# Substitutions in a minibinder against a SIR2-family deacetylase

The surface this 84-residue minibinder covers consists mainly of two loops and an adjoining helical patch. It belongs to an NAD-dependent protein deacetylase of the SIR2 family, from unclassified Lachnospiraceae. All structures and binding outcomes here are computed, and none has been measured at the bench.

Target sequence: MNLDGYDMVLIGIGEEFEEAPDALEAYNKLSKDLEGKNYFIVSLCMDDVIYKSNLNQDRIVTPLGGRRKKQCPDACENALYDLDVEKCPICGKELIYNNILAENYIEQGYLPMWEKHKLWLTGTLNKSLYIMELGVSMRLPQVVRWPFERVAMLNNKAFFLRVNGKLPQINAELKEKGKGIGENSVKWLIEN

Starting binder: MSEEEREFREELKKILEQFREIKENMSEEDRKGLLKFLKRVEKTEEFAEGVWEFIKSFGFAPEIEFTDEQRKEAGRRFIEILEE

Each variant is compared with its parent, the best design so far. Substitutions are always in the binder.

## L34N/F58I

L34, in helix 2, rests against target M138, while F58, in helix 3, grazes target M138, Q169 and I170. Binding with L34N/F58I is predicted to worsen sharply, and no reliable pose emerges. Losing hydrophobic cover around M138 is a plausible cause, but the two substitutions cannot be separated.

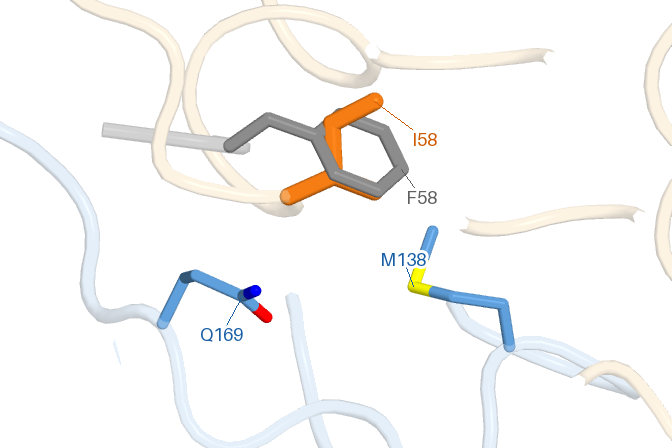
F58I near target M138 and Q169, with the old side chain gray, the new one orange and target residues blue. Only one of the repeated predictions is pictured each time, with dashes for its possible hydrogen bonds; a bond that most other predictions lack is treated as absent in the text.

## G33T

G33, in helix 2, only brushes target M138. The G33T variant's predicted affinity is much lower than the parent's. Its placement is uncertain, so no contacts explain the drop, and the starting design remains the parent.

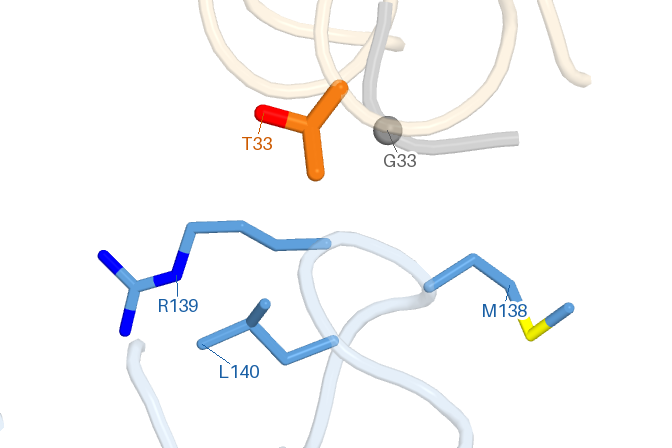
G33T near target M138, R139 and L140.

## G59A

G59, in a loop, makes a backbone-to-backbone hydrogen bond with target I170. With G59A, the modelled interaction weakens greatly and has no dependable pose. Glycine may allow a backbone shape that alanine disfavors.

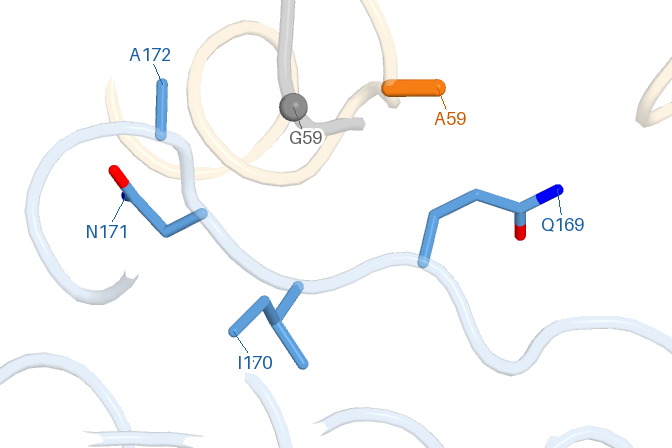
G59A beside target Q169, I170, N171 and A172.

## F54L

F54, in helix 3, has no consistent target contact. The computed change in binding for F54L is a decrease, with no trustworthy pose. The ring might support the binder's own fold, though the contacts cannot show that.

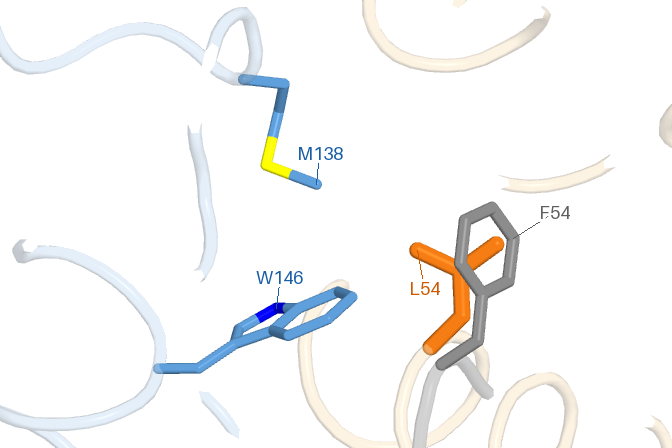
F54L with target M138 and W146.

## M26F/K56N

M26, in a loop, leans on target L167. K56, in helix 3, forms a salt bridge with target E173 and a backbone hydrogen bond with A172. Binding with M26F/K56N is predicted to improve greatly, and this becomes the parent.

F26 still meets L167, and N56 keeps the backbone bond without the salt bridge. Binder D30 loses its L167 contact, and G59 its bond to I170. The ring may cover L167 better, but neither substitution can be credited alone.

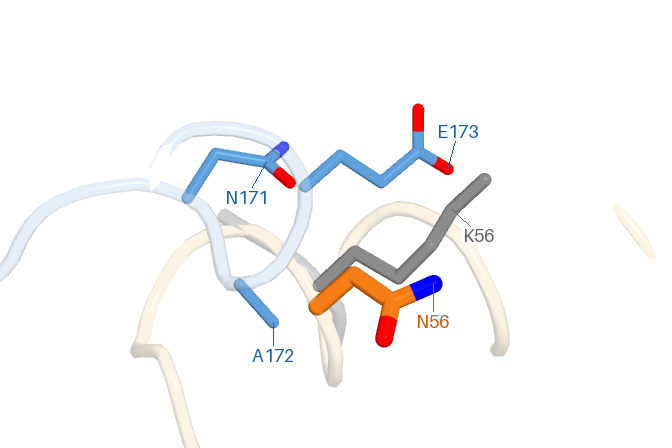
K56N beside target N171, A172 and E173.

## N25D

N25, in helix 1, lies against target K166 and hydrogen-bonds to its backbone. The N25D variant's expected affinity is far below the parent's. D25 hardly reaches K166. Despite the attractive charge, aspartate lacks the amide donor that probably makes this bond.

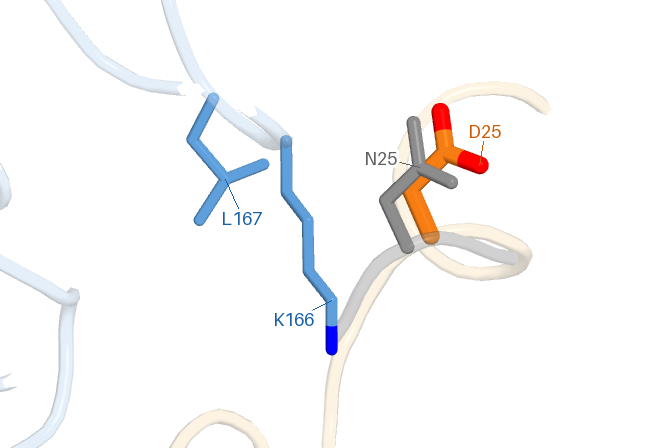
N25D near target K166 and L167.

## G33R

In this parent, G33 lightly touches target M138 and R139. With G33R, binding should weaken severely, and the model cannot place the binder reliably. A long, positive side chain may crowd the loop and repel R139.

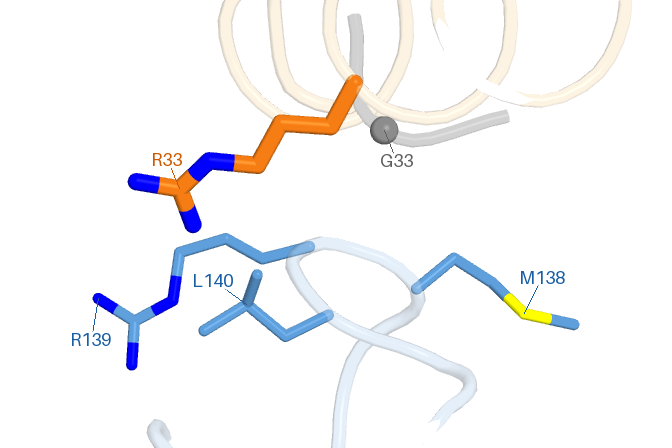
G33R laid onto the earlier design's pose, near target M138, R139 and L140.

## N25M

N25 still holds its hydrogen bond to the backbone of target K166. The predicted change for N25M is a large decrease in binding, without a settled pose. Methionine, like aspartate, has no side-chain donor, which could explain both results.

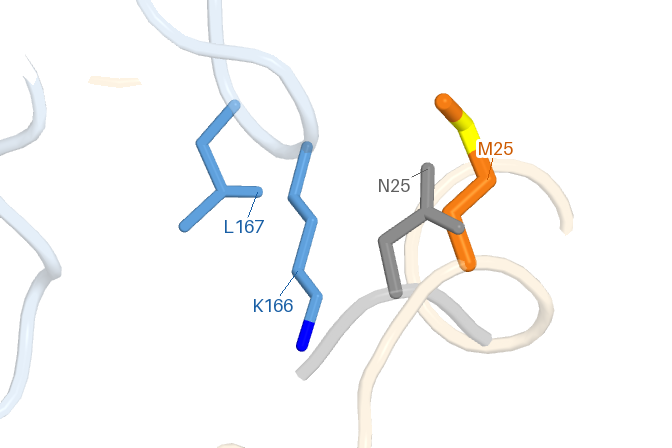
N25M near target K166 and L167.

## I22H

I22, in helix 1, sits against target Q169. Binding with I22H is predicted to worsen greatly, and the pose becomes uncertain. A flat, polar ring may fit poorly where a branched hydrocarbon sat.

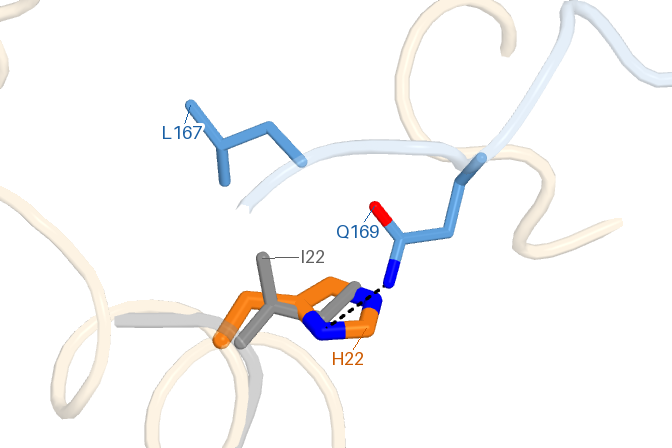
I22H near target L167 and Q169.

## E53F

E53, in helix 3, makes no lasting target contact. The E53F variant's predicted affinity is higher than the parent's, so it is carried forward. F53 reaches target W146 and R150, probably extending the interface by laying a ring against the tryptophan.

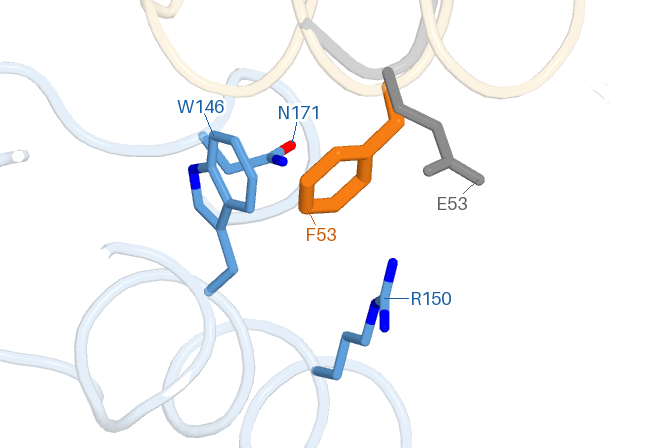
E53F with target W146, R150 and N171.

## F53Y/F58L

F53 contacts target W146 and R150, and F58 now rests on M138. With F53Y/F58L, the modelled interaction weakens. Y53 keeps W146 and gains a hydrogen bond to target E149 but loses R150, while L58 only skims M138, Q169 and I170. The new bond may not repay the lost packing, though either substitution could be responsible.

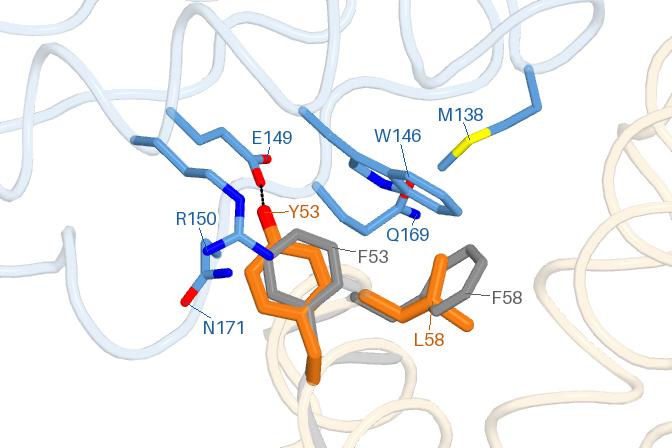
F53Y/F58L with target M138, W146, E149, R150, Q169 and N171.

## G59M

In the current parent, G59 again shares a backbone hydrogen bond with target I170. The computed change for G59M is a steep decrease in binding. M59 touches Q169 and I170, but the bond is gone. Together with G59A, this suggests that the loop tolerates side chains poorly here.

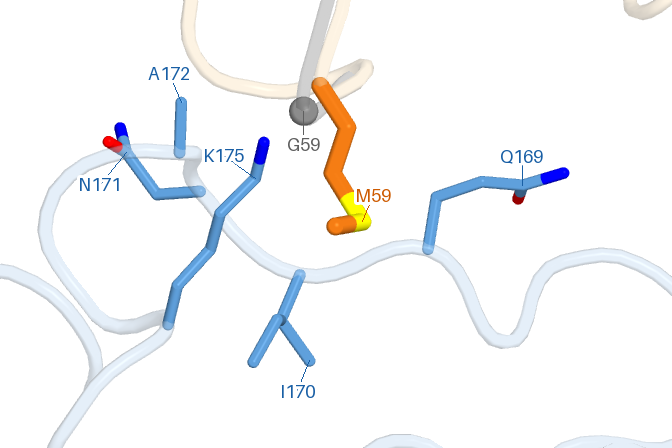
G59M beside target Q169, I170, N171, A172 and K175.

## G33T

G33 still just grazes target M138 and R139, in a parent carrying M26F/E53F/K56N. Binding with G33T is predicted to improve, making this the new parent.

T33 hydrogen-bonds to the backbone of target R139 and nestles against R139 and P141. Binder L34 loses a contact with W146, and F53 its contact with R150. The same substitution was strongly unfavorable in the starting design, so the intervening changes may seat the binder where threonine's hydroxyl can reach the loop.

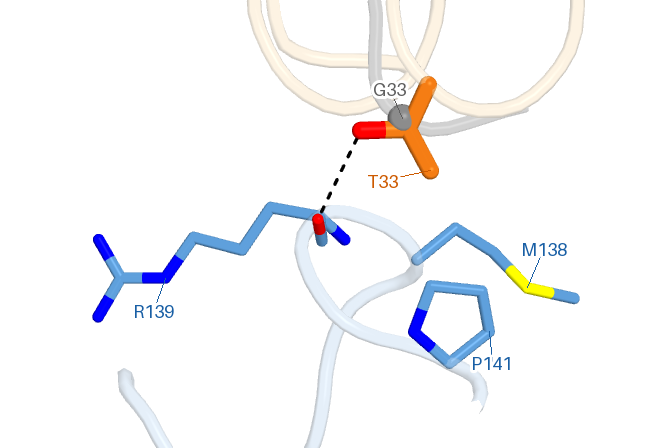
G33T with target M138, R139 and P141.

## F26V

F26 lies against target L167. The F26V variant's expected affinity is far lower than the parent's. V26 still touches L167, but binder N25 loses its hydrogen bond to K166, and N56 its packing against A172. The larger side chain probably helps position these other contacts.

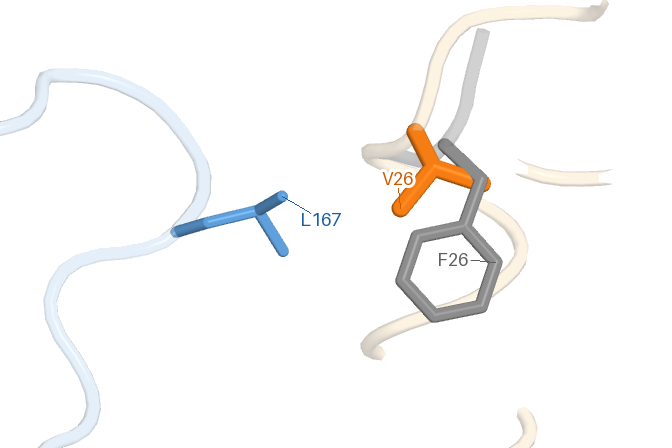
F26V beside target L167.

## F37T

F37, in helix 2, presses against target W146. With F37T, binding should weaken drastically, and no credible pose remains. Threonine is likely too short and polar to replace the ring.

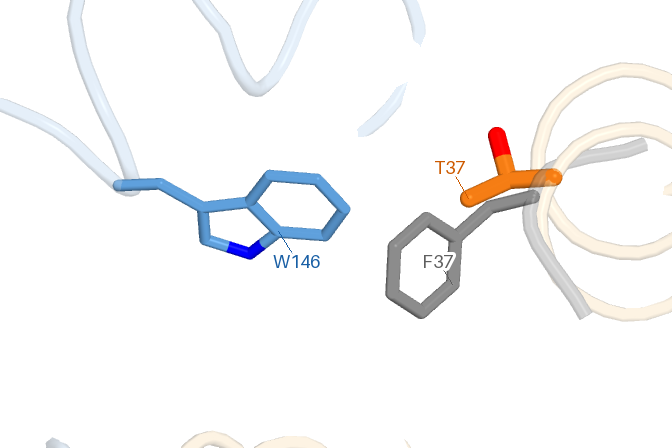
F37T laid onto the earlier design's pose, beside target W146.

## L34I

L34 rests on target M138. The predicted change for L34I is a decrease in binding. I34 keeps that contact, so the contacts alone do not explain it. Branching closer to the backbone may suit the helix or the packing less well.

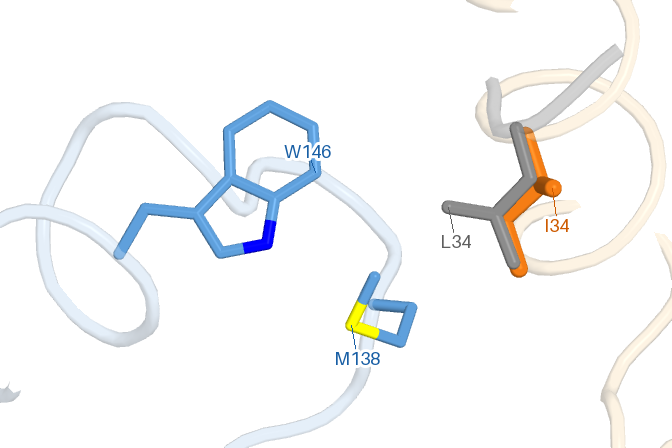
L34I with target M138 and W146.

## N25I/L34K

N25 bonds to the backbone of target K166, and L34 covers M138. Binding with N25I/L34K is predicted to worsen sharply, leaving no reliable pose. The pair removes a donor and puts a charge at a hydrophobic contact, and either could account for the loss.

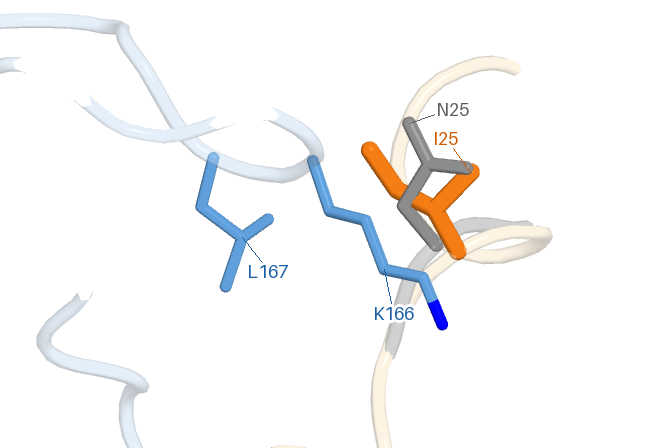
N25I laid onto the earlier design's pose, near target K166 and L167.

## F37M

The ring of F37 meets target W146. The F37M variant's computed affinity is much lower than the parent's, and its placement is unresolved. Taken with F37T, this suggests that W146 prefers an aromatic partner, with hydrophobicity alone being insufficient.

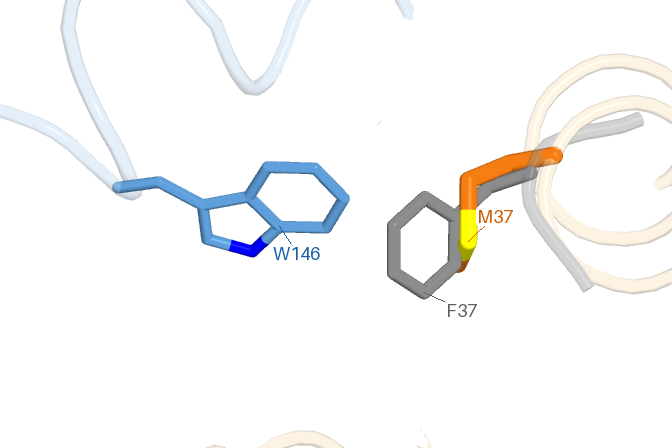
F37M laid onto the earlier design's pose, beside target W146.

## The resulting design

The best design carries M26F/G33T/E53F/K56N. It is predicted to bind far better than the starting binder, with a confidently modelled interface.

Final binder: MSEEEREFREELKKILEQFREIKENFSEEDRKTLLKFLKRVEKTEEFAEGVWFFINSFGFAPEIEFTDEQRKEAGRRFIEILEE

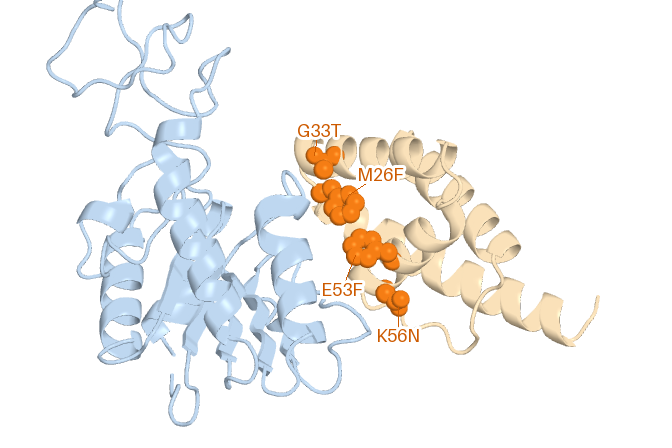
The final complex, with the target pale blue, the binder pale orange and side chains that differ from the start as orange spheres.

## What this target wants from a binder

The predictions favor hydrophobic side chains of particular shapes. Binder F37 and F53 supply rings for target W146, while L34 and F58 cover M138, although position 58 was never changed alone. A large side chain, F26, suits target L167, and I22 suits Q169.

They also favor hydrogen bonds to the target's loop backbone: N25 to K166, T33 to R139, and the backbone of N56 to A172. D30, never substituted, bonds to target S137 and the backbone of M138 and R139. The salt bridge to target E173 appears dispensable, and T33 helps only with the other substitutions in place.

The models disfavor losing the amide at binder position 25, shrinking F26, removing the ring at 37 or 54, putting arginine at 33 or histidine at 22, and replacing G59. Even swapping L34 for its isomer lowers predicted binding, so shape appears to matter alongside hydrophobicity.